# A nanobody against a Roseiflexus DNA polymerase beta domain protein

The target is the DNA polymerase, beta domain protein region from an unclassified Roseiflexus.

Target sequence: MTSVEIRINDVLGAEPGIAAVLLFGSAVRGRLRPDSDIDVATLFEHSAIPGIEERLALRQRLEEAVQRDVDLIVLNDAPTILAFQALRYGRLIACPRPRVYHEFVMRLVTEYADFKRIRKPIEDALIRRSMLQ

Starting nanobody, numbered sequentially along the chain: EVQLVESGGGLVQPGGSLRLSCVGSGRPISVYLIGWYRQAPGQEPEFLARIASSGRIDYADSVKGRFTISRDLAKSTVYLQMDYLKPEDTAVYYCNALNEVRNEEAWGQGTQVTVSS

Structure prediction before any mutation:
């Protein structure tokens, strides 16, 4: 485990109800946020989800700990596509509550599949329309 | 490893106040979820208050409005201010340091609080 990962885990391990921590950089996801050095995705158990002010304080603590710009994603209420990208490109660096994490992953996979199923007929209809014109 | 030492307990009259201190050493207290608990004889342990790395504070309903948790990182100390004390608050008070990612937990030795009616 790298020094950066240790410091991230120190900060997040001191938060109530932490369930999982994933780390990914802009190079792993491409250049979604070219000015961001580190992307951290966190999952909390339901009763411990931090509010907006607490997330801002937490991001600042992370930036102080690693001495770099940090983008903090709280998976509990992240948009479906962003959360799926965090799971796809991220590396799990801590998982204190594996049941909470696995239940979240299963729900997210289902939501993403439903999104693709609903979108597919619309995309196919647009392709067919383009071919007839 | 973090070590914790509580102090500030004692005898107080009902309606009185006490401030407990929890001094940490070994590792910075800023990387722990610091909490206060108490246990009276023949009772189960009770959560009272906690302060996270981010500064997030949670209180048990039973003490909300009477107890205040705070910290001074420069002194490596977490405080529990206890106001409007009642005989029911009589217990040994413990501080706890938790980091669930490191799977690390430490307890202090406890400090006795007695509220004499």
């Amino acid at each position: 485990m790298t020094s950066v990962e240790i410091r991230i885990n120190d900060v997040l391990g001191a938060e109530p109800g932490i369930a999982a921590v994933l780390l990914f950089g802009s190079a792993v996801r491409g250049r979604l946020r070219p000015d961001s050095d580190i992307d951290v995705a966190t999952l909390f158990e339901h009763s411990a989800i931090p509010g907006i002010e607490e997330r801002l304080a937490l991001r600042q603590r992370l930036e102080e700990a690693v001495q770099r710009d940090v983008d903090l994603i709280v998976l509990n209420d992240a948009p479906t596509i962003l959360a799926f990208q965090a799971l796809r490109y991220g590396r799990l660096i801590a998982c204190p509550r594996p049941r909470v994490y696995h239940e979240f992953v299963m729900r997210l996979v289902t939501e993403y599949a439903d999104f693709k199923r609903i979108r597919k007929p619309i995309e196919d209809a647009l392709i067919r329309r383009s071919m007839l014109q | 490893e973090v070590q914790l030492v509580e102090s500030g307990g004692g005898l107080v009259q009902p309606g009185g106040s006490l401030r407990l201190s929890c001094v940490g050493s070994g590792r910075p207290i800023s990387v722990y979820l610091i909490g206060w608990y108490r246990q009276a004889p023949g009772q189960e342990p009770e959560f009272l208050a906690r302060i996270a790395s981010s500064g997030r504070i949670d209180y048990a309903d039973s003490v909300k409005g009477r107890f205040t948790i705070s910290r001074d990182l420069a002194k490596s100390t977490v405080y529990l201010q206890m106001d409007y004390l009642k005989p029911e608050d009589t217990a040994v008070y413990y501080c706890n340091a938790l980091n669930e990612v490191r799977n690390e937990e430490a307890w202090g030795q406890g400090t006795q609080v007695t509220v004499s009616s």

All structures and binding changes described here are computed predictions, not laboratory measurements.

## Position 56 in CDR2

Modeling suggests that, upon R56→Q, the binder loses affinity for the target. In the starting design, R56 lies against the target's P16 and E54, forms a salt bridge with E54 and hydrogen-bonds to the backbone of A48. Glutamine is shorter and uncharged, so it cannot make the salt bridge. The variant has no reliable pose, which leaves its contacts unknown, and the starting design is kept.

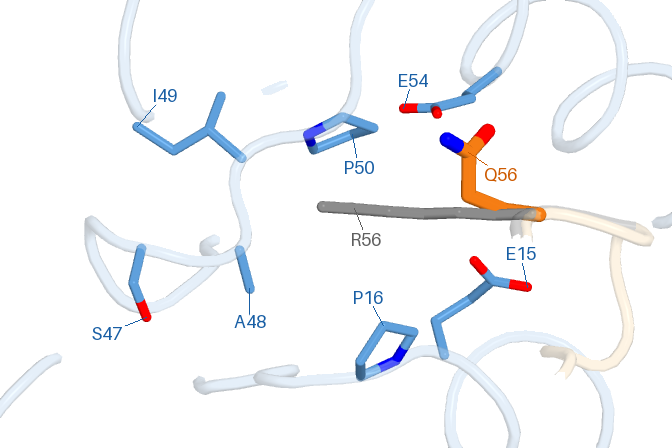
R56→Q laid onto the earlier pose near target P16, A48 and E54, with the old side chain gray, the new one orange and target residues blue. Only one of the repeated predictions is pictured each time, with dashes for its possible hydrogen bonds; the description keeps to bonds found in a majority of the models.

## Position 34 in CDR1

With I34→V, predicted binding is about the same. Neither isoleucine nor valine makes a lasting contact with the target from this position, and trimming one carbon from a branched hydrophobic side chain seems to matter little. The mutation is not carried forward.

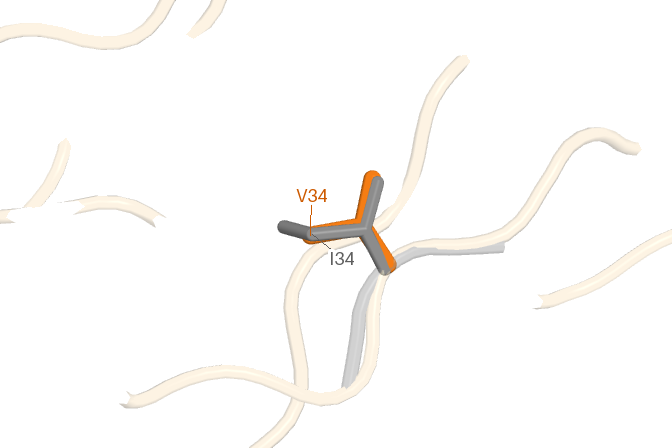
I34→V, with no target residue close enough to be drawn.

## Position 100 in CDR3

For E100→Q, the predicted outcome is a large gain of affinity. The binder's E100 makes a backbone-to-backbone hydrogen bond with target G13 and a salt bridge with R97. Q100 keeps the backbone bond and still reaches R97, now through a hydrogen bond. It also bonds to the backbones of G13 and E15 and rests against I18, although binder S53 loses a backbone bond to target R61.

The likely explanation is that an amide can donate hydrogen bonds to backbone carbonyls, which a charged carboxylate cannot. This variant becomes the best design so far.

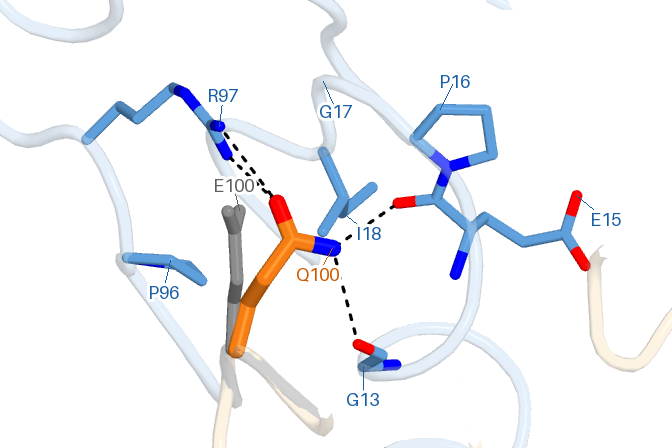
E100→Q among target G13, E15, I18 and R97.

## CDR1 and CDR2 along the target's A14 to P16

L33→N probably impairs binding severely. The binder's L33 sits against target A14 and P16, whose nonpolar side chains suit a leucine. Asparagine would put a polar amide against that surface, a plausible reason why no dependable pose emerges. L33 stays.

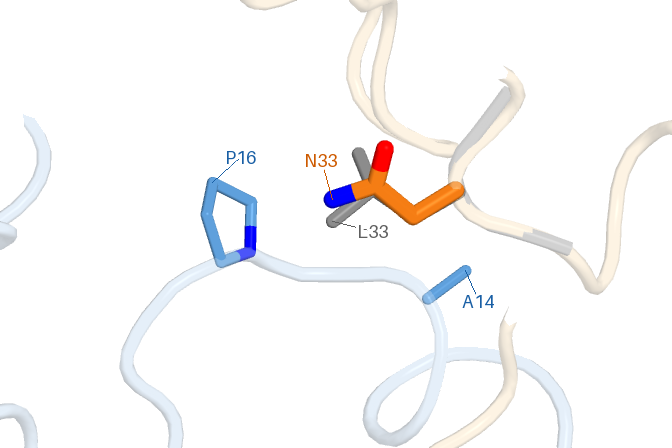
L33→N beside target A14 and P16.

Modeling suggests that, upon S53→K, the binder loses much of its affinity. In the best design so far, S53 of CDR2 uses its backbone to hydrogen-bond with the target's A14 backbone and with E15, and it also bonds to R61. Such close approach may leave little room for lysine, whose positive charge would also lie near R61. The variant cannot be placed with confidence, and serine is retained.

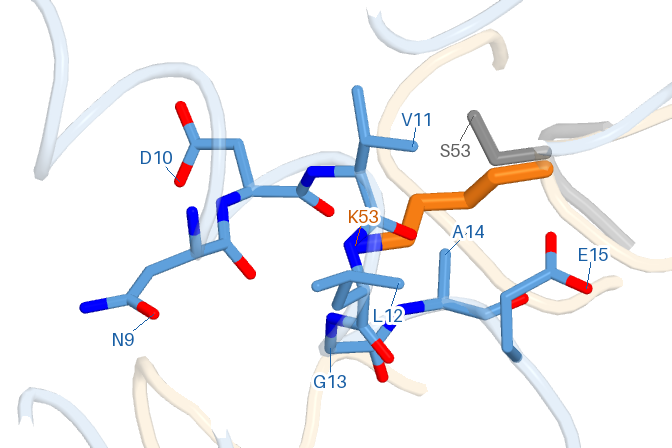
S53→K laid onto the earlier pose, alongside target N9 to E15.

The expected consequence of R56→Y is weakened binding. Tyrosine still lies against target E54, but the arginine's salt bridge, its bond to the A48 backbone and its contact with P16 all disappear. An aromatic ring apparently supplies only part of what this site rewards, so the step is discarded.

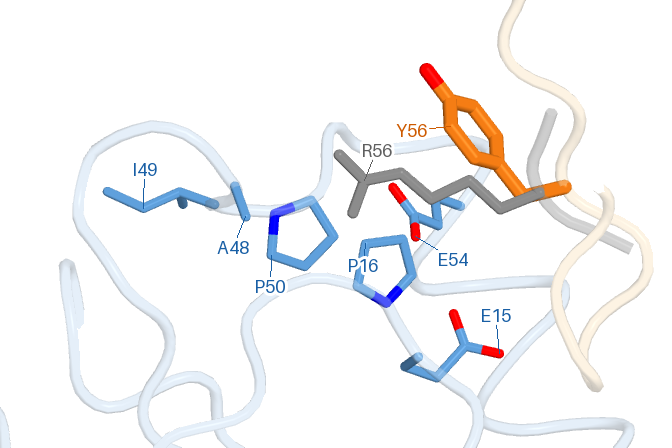
R56→Y near target P16, A48 and E54.

For R56→G, the predicted outcome is a large loss of affinity. Without a side chain, position 56 only grazes target E54. Neighboring binder residues pick up contacts, A52 with P16, S53 with A14 and S54 with E54, but these do not compensate. Glutamine, tyrosine and glycine all fall short, which suggests that arginine's combination of reach, charge and hydrogen-bond donors matters. R56 remains.

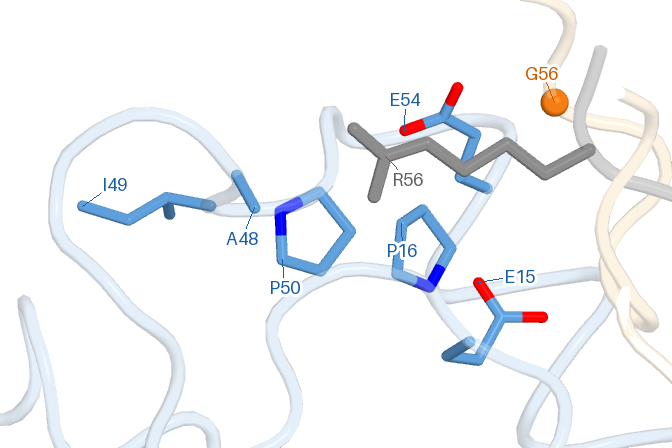
R56→G near target P16, A48 and E54.

Y32→F, in CDR1, probably impairs binding. The mutation removes only a hydroxyl, and both rings make just a glancing contact with target A14. Elsewhere, binder S53 gains contact with A14 and V101 with P96, while binder E104 comes close to the like-charged target D10. That repulsion could contribute, but the contacts give no clear explanation. Y32 is kept.

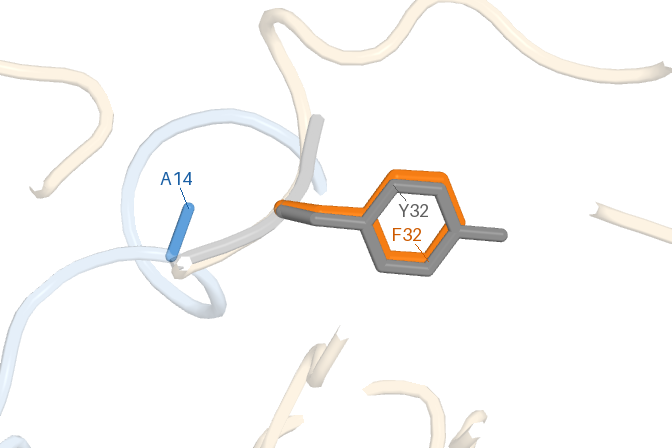
Y32→F beside target A14.

## The arginines facing the target's D10

Modeling suggests that, upon R102→G, the binder suffers a large drop in affinity. R102 of CDR3 forms a salt bridge with target D10. With glycine the bridge is gone and the nanobody adopts a different pose, in which position 102 merely brushes target I127. The arginine may help fix the binder's orientation, and glycine could also loosen the loop. The mutation is dropped.

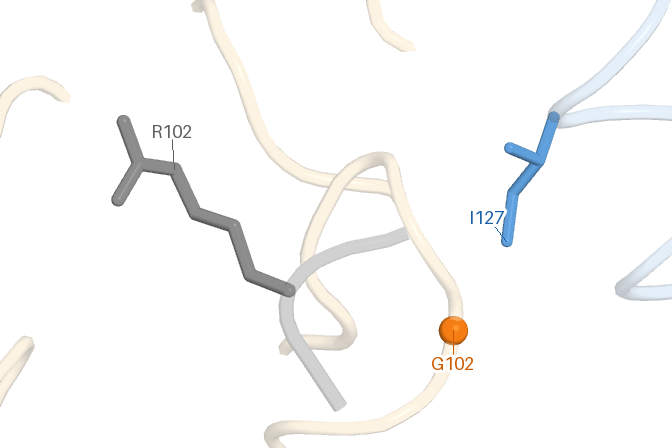
R102→G near target I127, with the old binder laid onto the new pose.

With R27→Y, computed binding is roughly preserved. R27 of CDR1 also forms a salt bridge with target D10, whereas tyrosine hardly reaches it. This bridge therefore looks dispensable, perhaps because R102 is still there to pair with the same aspartate. The best design so far is unchanged.

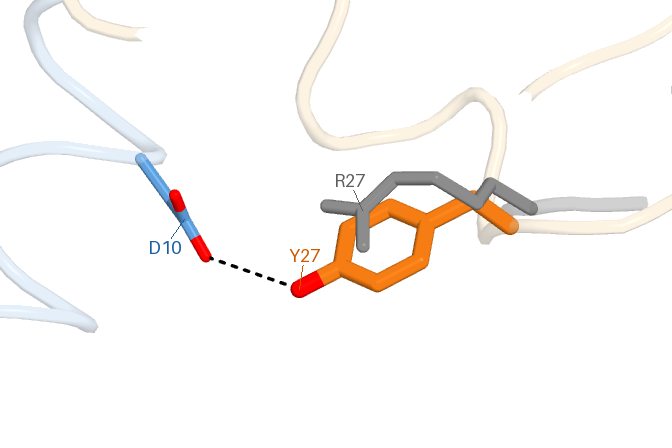
R27→Y near target D10.

## The CDR2 serines by the target's E15

For S53→Q, the predicted outcome is a large loss of affinity. As with lysine, there is no trustworthy pose in which to look for the serine's bonds to target A14, E15 and R61. Glutamine is neutral, so positive charge cannot be the whole problem at this position, and size is the likelier common cause. S53 stays.

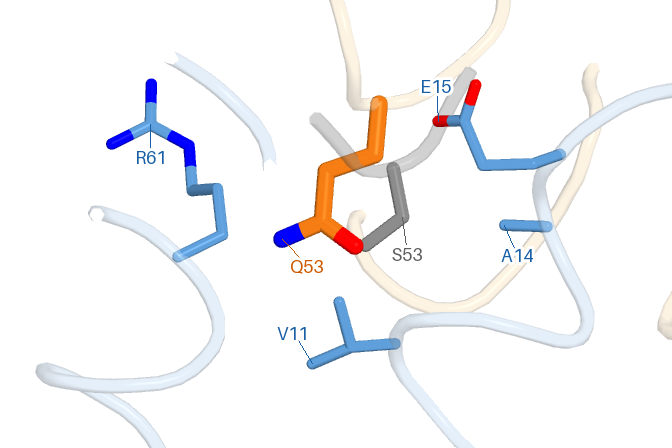
S53→Q among target V11, A14, E15 and R61.

S54→R probably weakens binding greatly. The binder's S54 hydrogen-bonds to target E15 through both backbone and side chain, and it touches L58. Arginine might seem a good partner for a glutamate, but the model finds no convincing pose. A short hydroxyl presumably fits where a long side chain would crowd L58 and bring positive charge toward the target's R61. S54 is retained.

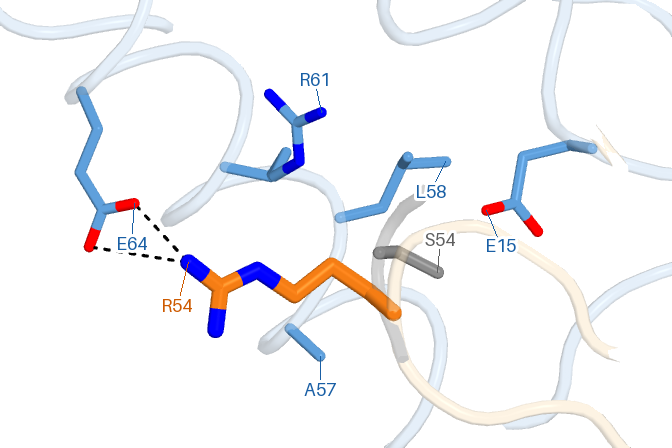
S54→R near target E15, L58 and R61.

## Loop positions at the margin of the interface

Modeling suggests that, upon L98→Q, the binder gains affinity. Leucine and glutamine at this CDR3 position both only skim target G13 and A14. The one change in contacts is that binder Q100 loses its side-chain bond to the G13 backbone, which does not explain a gain. An effect on the loop's own shape or solvation is possible. Q98 joins Q100 in the best design so far.

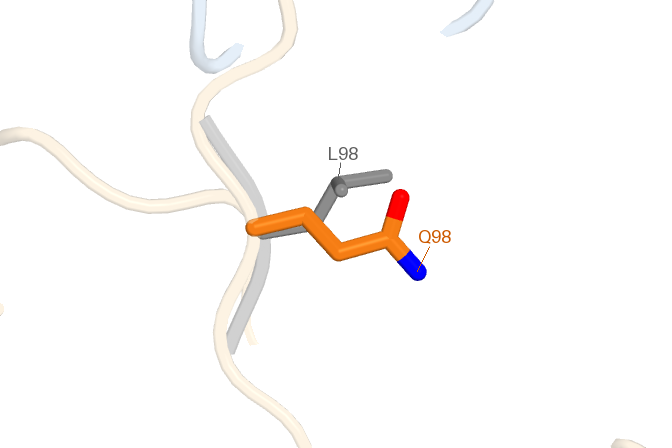
L98→Q, with no target residue close enough to be drawn.

The expected consequence of P28→S is strengthened binding. Neither residue makes a persistent target contact from this CDR1 position, but binder Q100 recovers its side-chain bond to the G13 backbone. Removing proline's ring frees the backbone and may let the loops settle better, so any benefit appears indirect. S28 is carried forward with Q98 and Q100.

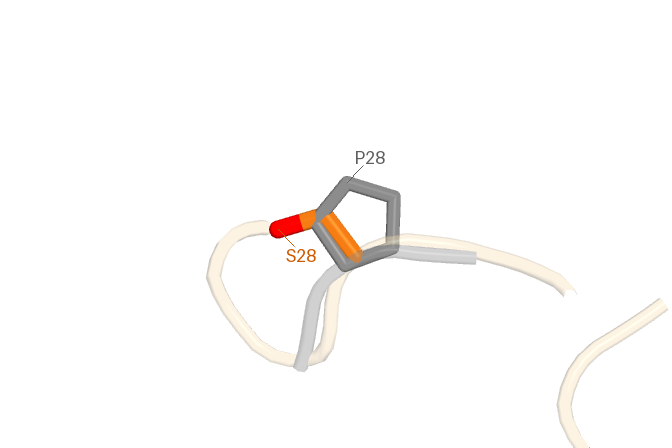
P28→S, with no target residue close enough to be drawn.

## Side chains toward the target's R61 and D10

For S53→E, the predicted outcome is a large loss of affinity. Glutamate lies against target R61, forms a salt bridge with it and keeps the backbone bond to E15, while binder R56 gains contact with A48. However, the backbone pairing with A14 is lost. So are binder S30's backbone bond to R61 and Q100's side-chain bonds to the G13 and E15 backbones.

The new salt bridge thus seems to come at the cost of a wider network. Positive, neutral and negative replacements all fare much worse, consistent with a site that needs a small residue. Serine is kept.

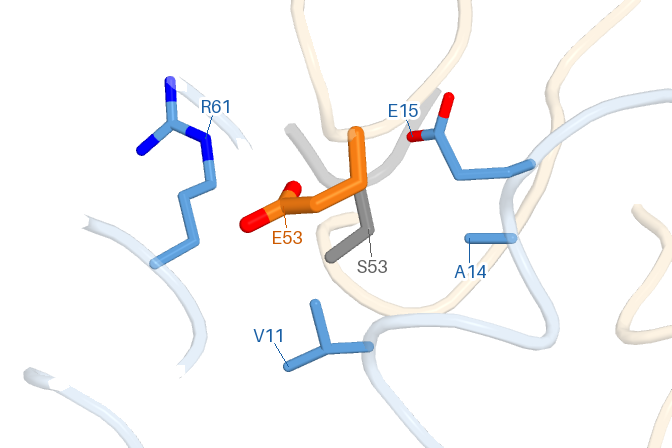
S53→E among target V11, A14, E15 and R61.

R102→Y probably impairs binding. In place of the salt bridge, tyrosine hydrogen-bonds to target D10 and the I6 backbone and lies against N9 and D10. Binder S53 gains contact with A14, and Q100 gains a bond to the G17 backbone, but Q100 also loses its side-chain bonds to G13 and E15 and its contact with I18. The missing charge and this rearrangement may together outweigh the added contacts. R102 remains.

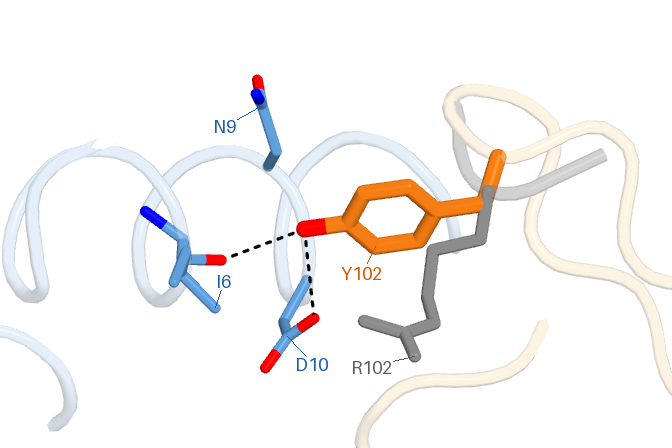
R102→Y beside target I6, N9 and D10.

## What the target wants from a binder

The best design overall is P28→S + L98→Q + E100→Q. It is predicted to bind far better than the starting nanobody, with a confidently modeled interface.

Final sequence: EVQLVESGGGLVQPGGSLRLSCVGSGRSISVYLIGWYRQAPGQEPEFLARIASSGRIDYADSVKGRFTISRDLAKSTVYLQMDYLKPEDTAVYYCNAQNQVRNEEAWGQGTQVTVSS

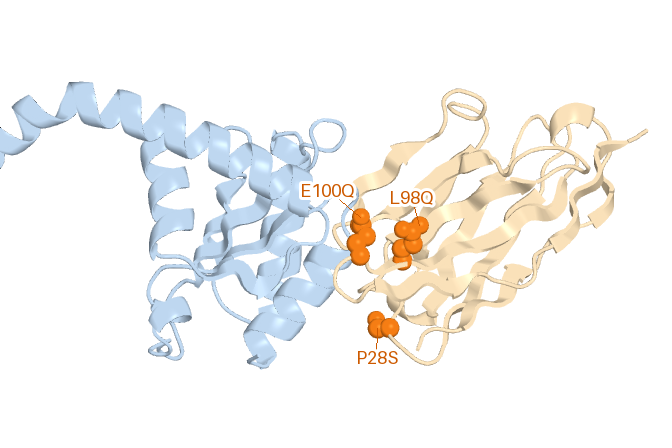
The final complex, with the target pale blue, the binder pale orange and side chains that differ from the start as orange spheres.

The predictions favor a binder that follows the target's G13 to P16 closely and satisfies its backbone. They prefer glutamine to glutamate at binder position 100, hydrophobic leucine at 33 against A14 and P16, and small serines at 53 and 54 beside E15. On either side they favor arginines, R56 paired with target E54 and R102 with target D10. Binder V31, R50, A52, N99 and V101 also contact the target, but alternatives there are untested.

At the margin, the predictions favor S28, Q98 and Y32 for reasons the contacts do not settle, and they tolerate the changes tried at 27 and 34. They argue against long side chains at 53 and 54, a polar amide at 33, and removing the charge at 56 or 102. They also caution against judging by salt bridges alone, since the largest gain gives one up and a large loss adds one.